# Reshaping a nanobody against ribosomal protein bS20

A glutamate on a short loop between two helices is the landmark of this site on bS20, a small ribosomal subunit protein from candidate-phyla bacteria. The flanking helices offer small side chains, a hydrophobic patch and several basic residues. Every structure and outcome here is computed, and none is measured.

Target: MPIKDAGKKDVRQNERRQVRNLRKKRELHDLIQDFDNAIKDEKFAEAEQMLPTIQKKLDKASNSFLKRGRAQRKVSRLNKRLNTAKASA

Starting nanobody: EVQLVESGGGLVQPGGSLRLSCTASGMSGFILRMGWYRQAPGNQRELAATITGRGRTNYADSVKGRFTISRDKNTVYLQMNSLKPEDTAVYYCHLLLMPPGGVGVDYWGQGTQVTVSS

A model of the two together, with the target as the first chain:
Amino acid sequence: MPIKDAGKKDVRQNERRQVRNLRKKRELHDLIQDFDNAIKDEKFAEAEQMLPTIQKKLDKASNSFLKRGRAQRKVSRLNKRLNTAKASA
Amino acid sequence: EVQLVESGGGLVQPGGSLRLSCTASGMSGFILRMGWYRQAPGNQRELAATITGRGRTNYADSVKGRFTISRDKNTVYLQMNSLKPEDTAVYYCHLLLMPPGGVGVDYWGQGTQVTVSS
């Protein structure tokens, strides 16, 4: 029965990792939403102050559940979104 | 697909008034700015008036005090009073949209002719 018991442990560990990754994805999505809401409300200083935290979370996500190219492109787009919005105000 | 539907242009005597409207539809994300640009024959297209999502307005010096821009949701209006022959141009509705997950995108209407002539 040892192989069966090791298989059950591996399934539980994979499920826990999936739950942690889903929580991290939601946290990142919510923070990006807060950034966009700050832009929509023309609170550009607040949006700009969020960027270092978002970049750190995207960098960490690129080590686990997000490909590095997508993470880098998201950072670039967030900067462009802020700059475009500041110029349009 | 994003669509801009303009109305309100025409022929008017100097001192007269016109009201332009433009309705944007088929969008995702949020509006950064809407407005009106104009182009007279032989000239470059120039800003006439803009309004941001929070209602901040900007006017060309040549129209201040005579034009009033306003917005109701996805519809922008330009009230043009005390019209002069110099206001004769094609007026283009402009939308700067911030789509989900993208960067700002500009959309332009087909234009409506405004002619001010005695």

Numbering runs sequentially along each chain rather than by an antibody scheme. Each trial applies swaps to the template, the best nanobody so far. Initially, its CDR1 meets target Ile39, Lys40, Ala85 and Ser88, its CDR2 faces Asp41 and Glu42, and its CDR3 lies against Lys80 and Arg81.

## Trial 1

Gly102Asp is predicted to be beneficial and enters the template. This CDR3 position keeps its backbone hydrogen bond to target Arg81, so that contact does not explain the gain. Giving it a side chain within reach of target Arg77 may help.

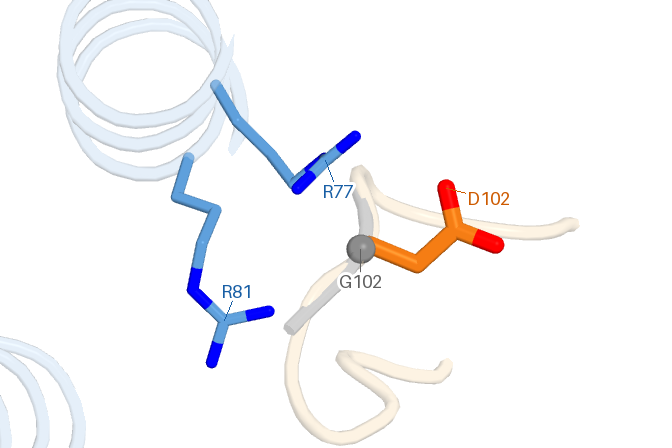
Gly102Asp near target Arg77 and Arg81, with the old side chain gray, the new one orange and target residues blue. The close-ups each come from a single predicted structure, whose polar contacts are dashed; the text follows the consensus of the predictions, so the two can differ.

## Trial 2

Thr52Ser + Gly53Ser + Pro99Val + Pro100Thr is predicted to be neutral, so the template stands. In CDR2, Ser52 hydrogen-bonds to target Glu42, which threonine only grazes. In CDR3, Val99 preserves proline's backbone bond to target Arg81, while Thr100 loses a faint contact there. The changes may offset one another.

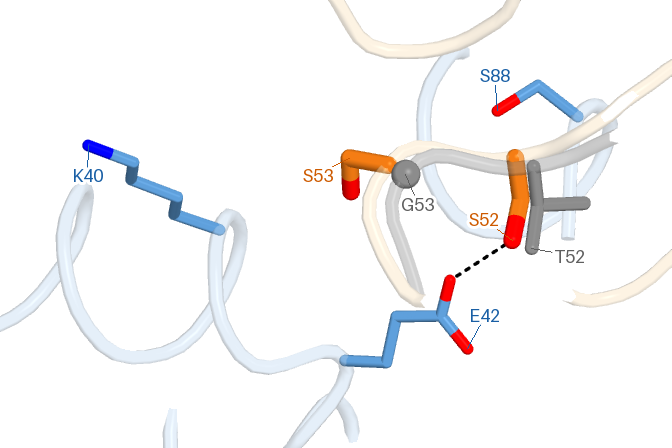
Thr52Ser + Gly53Ser beside target Lys40, Glu42 and Ser88.

## Trial 3

Leu32Phe + Thr52His is superior by the score, and both swaps carry forward. In CDR1, Leu32 rests only on target Ala85, whereas Phe32 also reaches Ile39, Glu42, Phe44 and Ser88. His52 settles against target Glu42, and binder Arg54 shifts from that residue toward Lys40 and Asp41. The ring plausibly fills the space between the helices, though neither swap is tested alone.

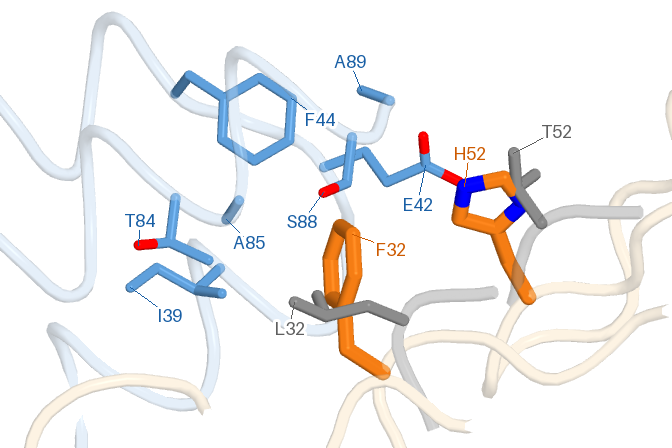
Leu32Phe + Thr52His among target Ile39, Glu42, Phe44, Ala85 and Ser88.

## Trial 4

Phe32Ile + Arg54Trp is far inferior by the score and is discarded. No reliable bound arrangement emerges. Isoleucine probably cannot match the ring's reach, and tryptophan cannot form Arg54's salt bridge to target Asp41.

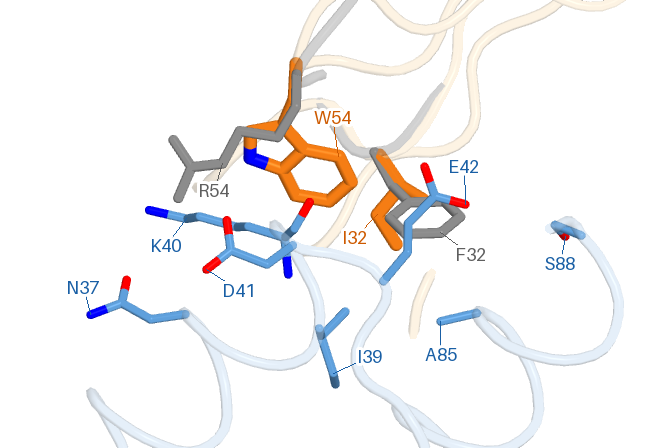
Phe32Ile + Arg54Trp overlaid on the template's pose, near target Ile39, Asp41 and Ala85.

## Trial 5

Pro99Met + Gly101Arg is predicted to be strongly deleterious, leaving the template unchanged and the variant's placement uncertain. Binder Pro99 bonds to target Arg81 through its backbone, and Gly101 brushes Arg77 and Arg81. An added arginine may be repelled by this basic patch.

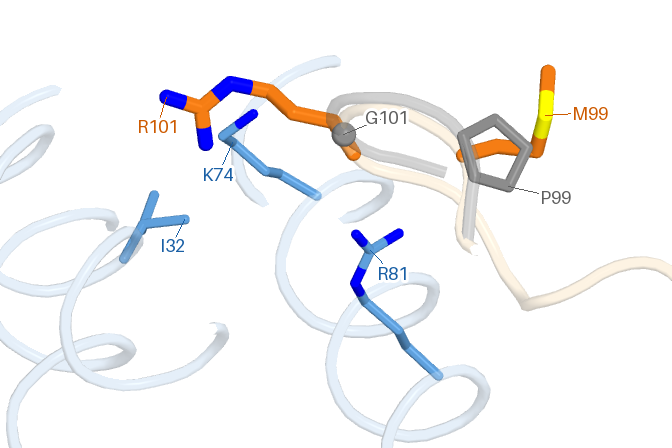
Pro99Met + Gly101Arg on the template's pose, near target Lys74 and Arg81.

## Trial 6

Phe30His + Arg54Leu is rejected as far inferior by the score, with no dependable pose. Binder Phe30 covers target Asp36, Ile39 and Lys40, which a smaller, more polar ring may do less well. Leucine also removes the charge that pairs with target Asp41.

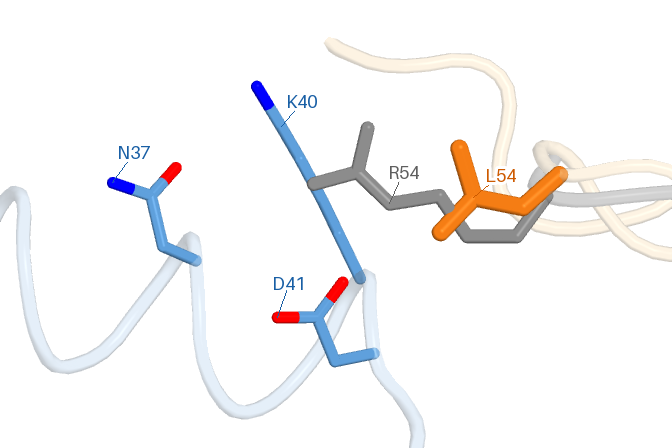
Arg54Leu on the template's pose, beside target Asn37, Lys40 and Asp41.

## Trial 7

Asn58Lys is predicted to be neutral and is not adopted. Asparagine has no stable target contact and lysine just grazes target Ala89, suggesting that this CDR2 position is peripheral.

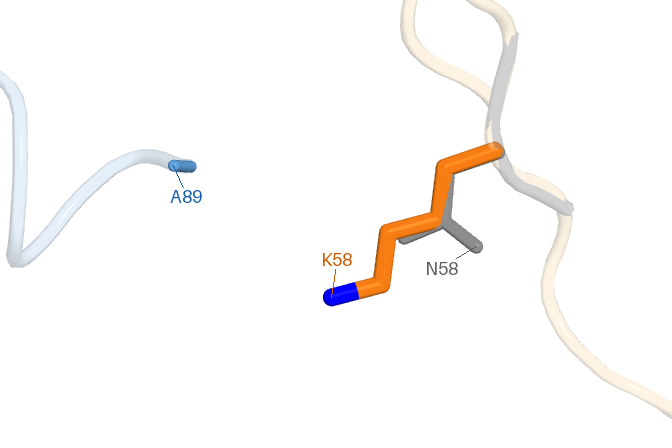
Asn58Lys near target Ala89.

## Trial 8

Gly101Asp comes out level by the score, and the template keeps glycine. Asp101 gains a salt bridge to target Lys74, but binder Asp102 loses the one it makes to Arg77 in the template. One ion pair appears to replace another.

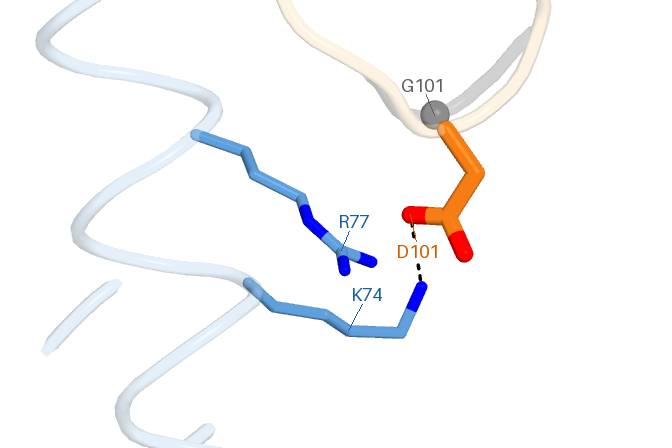
Gly101Asp with target Lys74 and Arg77.

## Trial 9

For Leu96Tyr, the prediction is strongly deleterious, so leucine stays. In CDR3, Leu96 sits against target Thr84, while the tyrosine variant has no trustworthy pose. This single swap suggests a snug spot that suits a compact, nonpolar side chain.

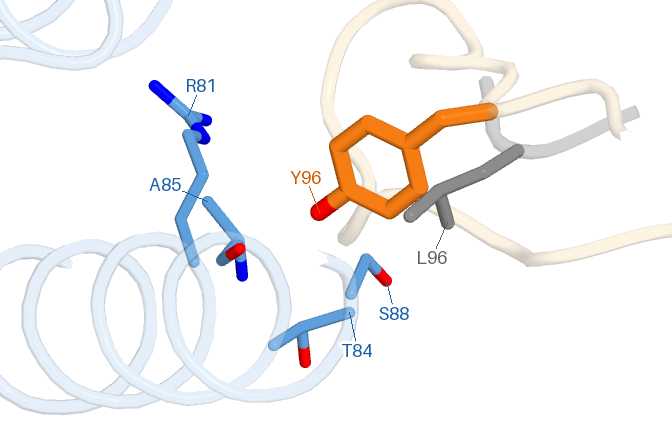
Leu96Tyr near target Arg81, Thr84, Ala85 and Ser88.

## Trial 10

His52Ile + Arg54Gly + Arg56Lys + Val103Ile is inferior by the score and is set aside. Gly54 trades the salt bridge with target Asp41 for a backbone bond to Glu42, and Lys56 fails to keep arginine's bridge to Glu42. Ile52 adds contact with target Ala89, while Ile103 matches valine's contacts. The two lost ion pairs probably outweigh the extra packing.

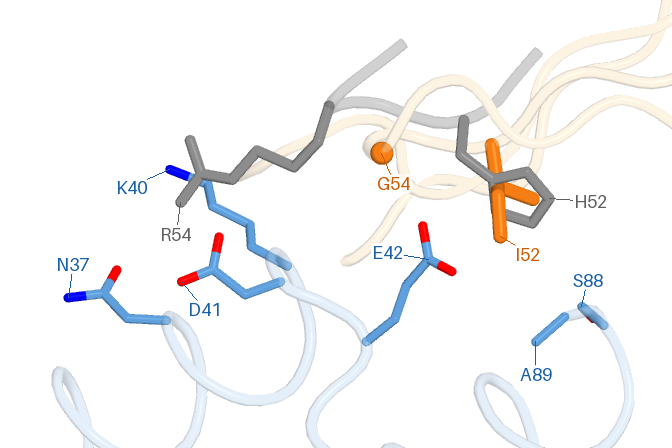
His52Ile + Arg54Gly near target Asp41, Glu42 and Ala89.

## Trial 11

His52Asn + Leu96Gln + Met98Glu + Asp102Glu is predicted to be strongly deleterious and is dropped. The complex cannot be placed reliably. Binder Leu96 and Met98 normally cover target Thr84, Arg81 and Ala85, and polar replacements may be costly to bury, although four swaps obscure the cause.

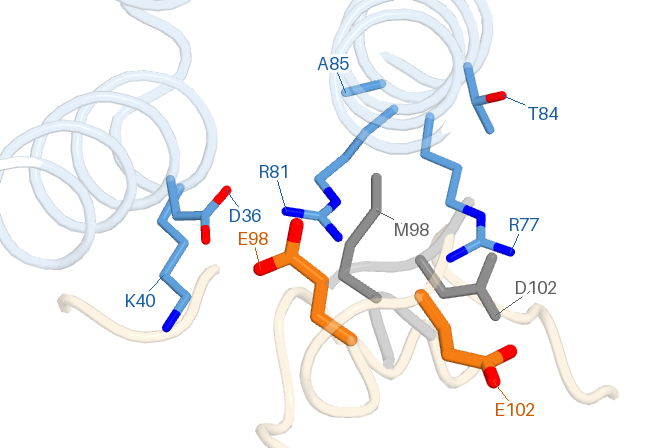
Met98Glu + Asp102Glu near target Arg77, Arg81, Thr84 and Ala85.

## Trial 12

Phe30Gln + Gly104Glu proves far inferior by the score, and neither is kept. With the pose uncertain, two explanations are plausible: glutamine removes the ring covering target Ile39, and glutamate may crowd the CDR3 spot where glycine skims target Arg81 and Thr84.

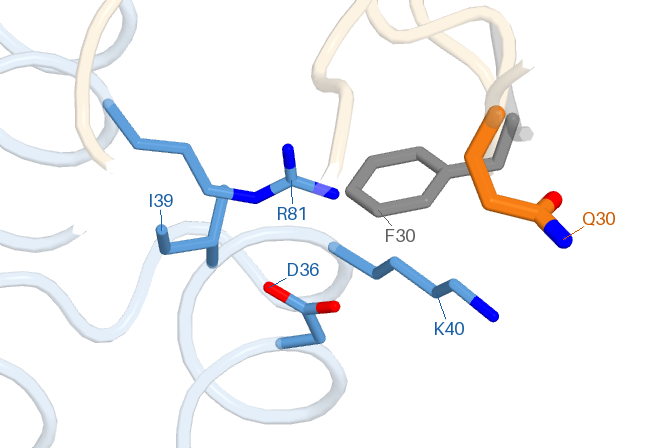
Phe30Gln on the template's pose, beside target Asp36, Ile39 and Lys40.

## Trial 13

Phe30Gln + Arg33Pro + Pro99Ser + Gly101Trp is predicted to be strongly deleterious, so the template holds. No convincing complex forms. Besides losing the Phe30 ring, the binder gives up Arg33's hydrogen bond to the backbone of target Ser88 and adds considerable bulk to CDR3. Any of these could contribute.

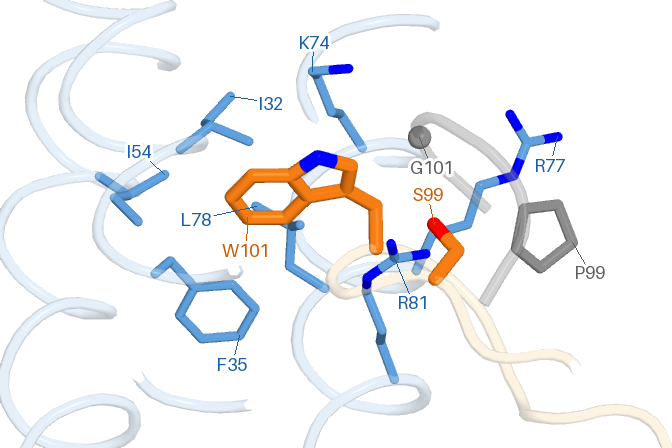
Pro99Ser + Gly101Trp on the template's pose, near target Lys74, Arg77, Leu78 and Arg81.

## Trial 14

By the score, Phe32Leu + Arg56Tyr is inferior and goes no further. Leu32 retains only target Ile39 and Ala85, and Tyr56 makes no lasting contact where arginine bridges to Glu42. Binder Arg33 and His52 form new bonds to that glutamate, apparently without making up the loss.

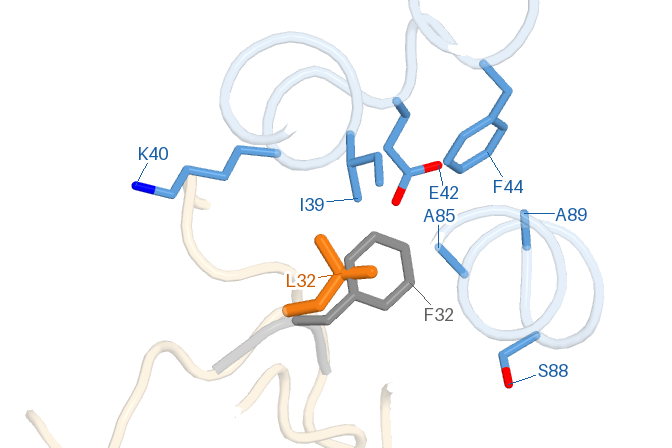
Phe32Leu among target Ile39, Glu42, Phe44, Ala85 and Ser88.

## Trial 15

Arg33Lys + Arg54Gly + Val103Leu + Gly104Phe is discarded as far inferior by the score, with its pose unresolved. Glycine removes the salt bridge to target Asp41. The larger CDR3 residues may crowd the helix where binder Val103 meets target Arg77 and Lys80.

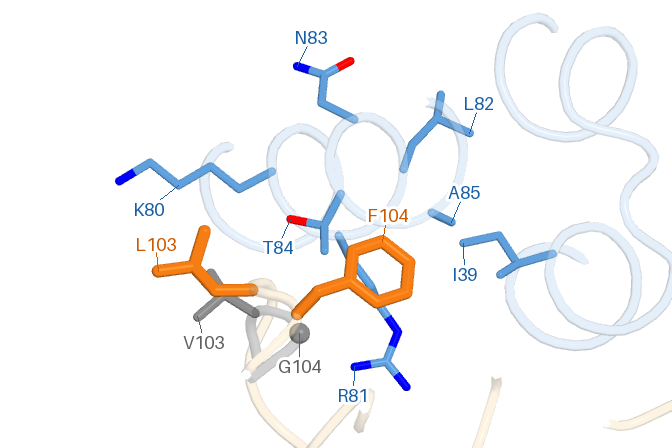
Val103Leu + Gly104Phe on the template's pose, near target Lys80, Arg81 and Thr84.

## Trial 16

Arg33Lys + Asn58Lys + Asp102Tyr + Asp106Asn is predicted to be beneficial and becomes the template. Lys33 keeps the bond to target Ser88's backbone and adds one to its side chain. Tyr102 lies against target Arg77 in place of the salt bridge, perhaps pairing ring with cation, and still bonds to Arg81. Lys58 skims target Ala89, which binder Phe32 now also reaches, while position 106 stays clear of the target. No single swap can claim the gain.

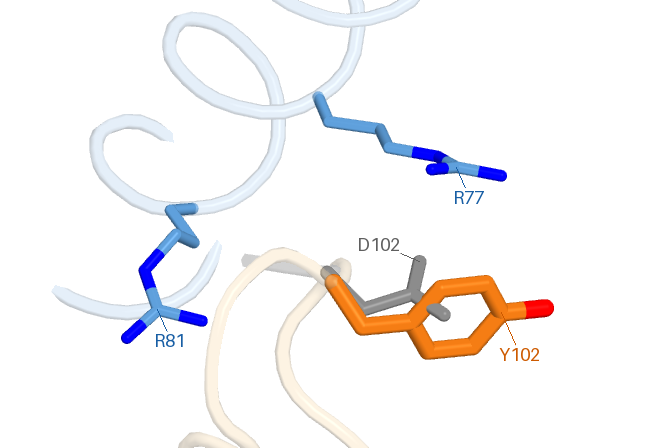
Asp102Tyr beside target Arg77 and Arg81.

## Trial 17

Arg56Asn + Lys58Glu + Gly101Ser + Tyr102Leu is predicted to be strongly deleterious and is not retained. No credible pose is found. CDR2 loses its bridge to target Glu42 and gains a negative charge that this acidic loop may repel, while CDR3 loses the ring against Arg77.

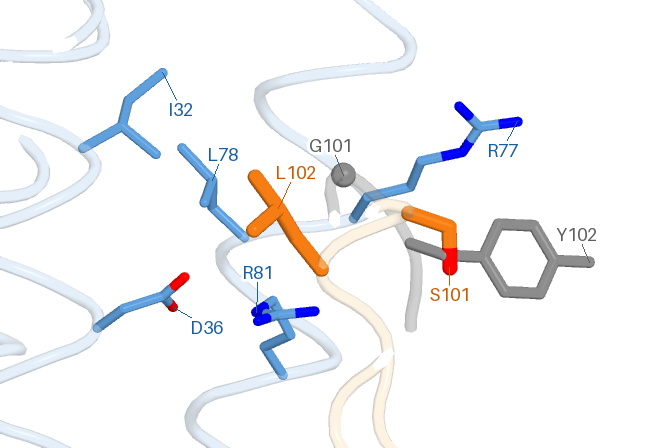
Gly101Ser + Tyr102Leu on the template's pose, near target Arg77, Leu78 and Arg81.

## What the target wants

The best design comes from trial 16. It is far superior to the start by the score, and its interface is predicted with confidence. It carries Leu32Phe + Arg33Lys + Thr52His + Asn58Lys + Gly102Tyr + Asp106Asn.

Final nanobody: EVQLVESGGGLVQPGGSLRLSCTASGMSGFIFKMGWYRQAPGNQRELAATIHGRGRTKYADSVKGRFTISRDKNTVYLQMNSLKPEDTAVYYCHLLLMPPGYVGVNYWGQGTQVTVSS

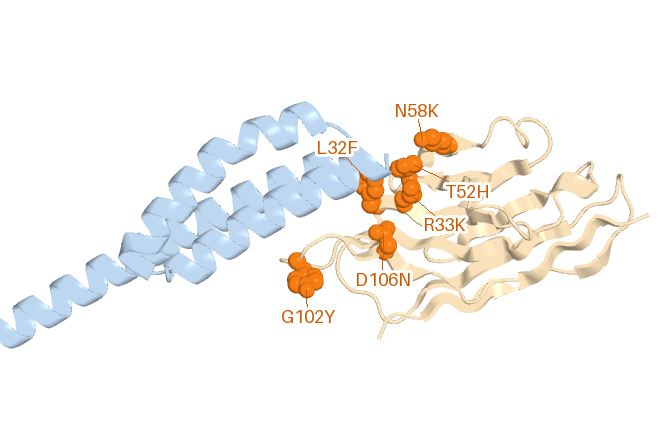
The final complex, with the target pale blue, the binder pale orange and side chains differing from the start as orange spheres.

In CDR1, the predictions favor aromatic rings: Phe30 over target Ile39 and Lys40, and Phe32 spanning Ile39, Phe44 and Ala85. Position 33 suits a long hydrogen-bond donor for target Ser88. In CDR2, they favor arginines at 54 and 56 for target Asp41 and Glu42, with His52 alongside.

In CDR3, they favor nonpolar Leu96, Met98 and Val103 along the target's helix, and backbone bonds from positions 99 and 102 to target Arg81. Position 102 accommodates aspartate or tyrosine against target Arg77, with tyrosine in the best design.

The clearest thing to avoid is tyrosine at binder position 96. Variants that remove the CDR1 rings or CDR2 arginines, or put large side chains at 101 or 104, are also predicted to fare worse, though that evidence comes entirely from combined swaps.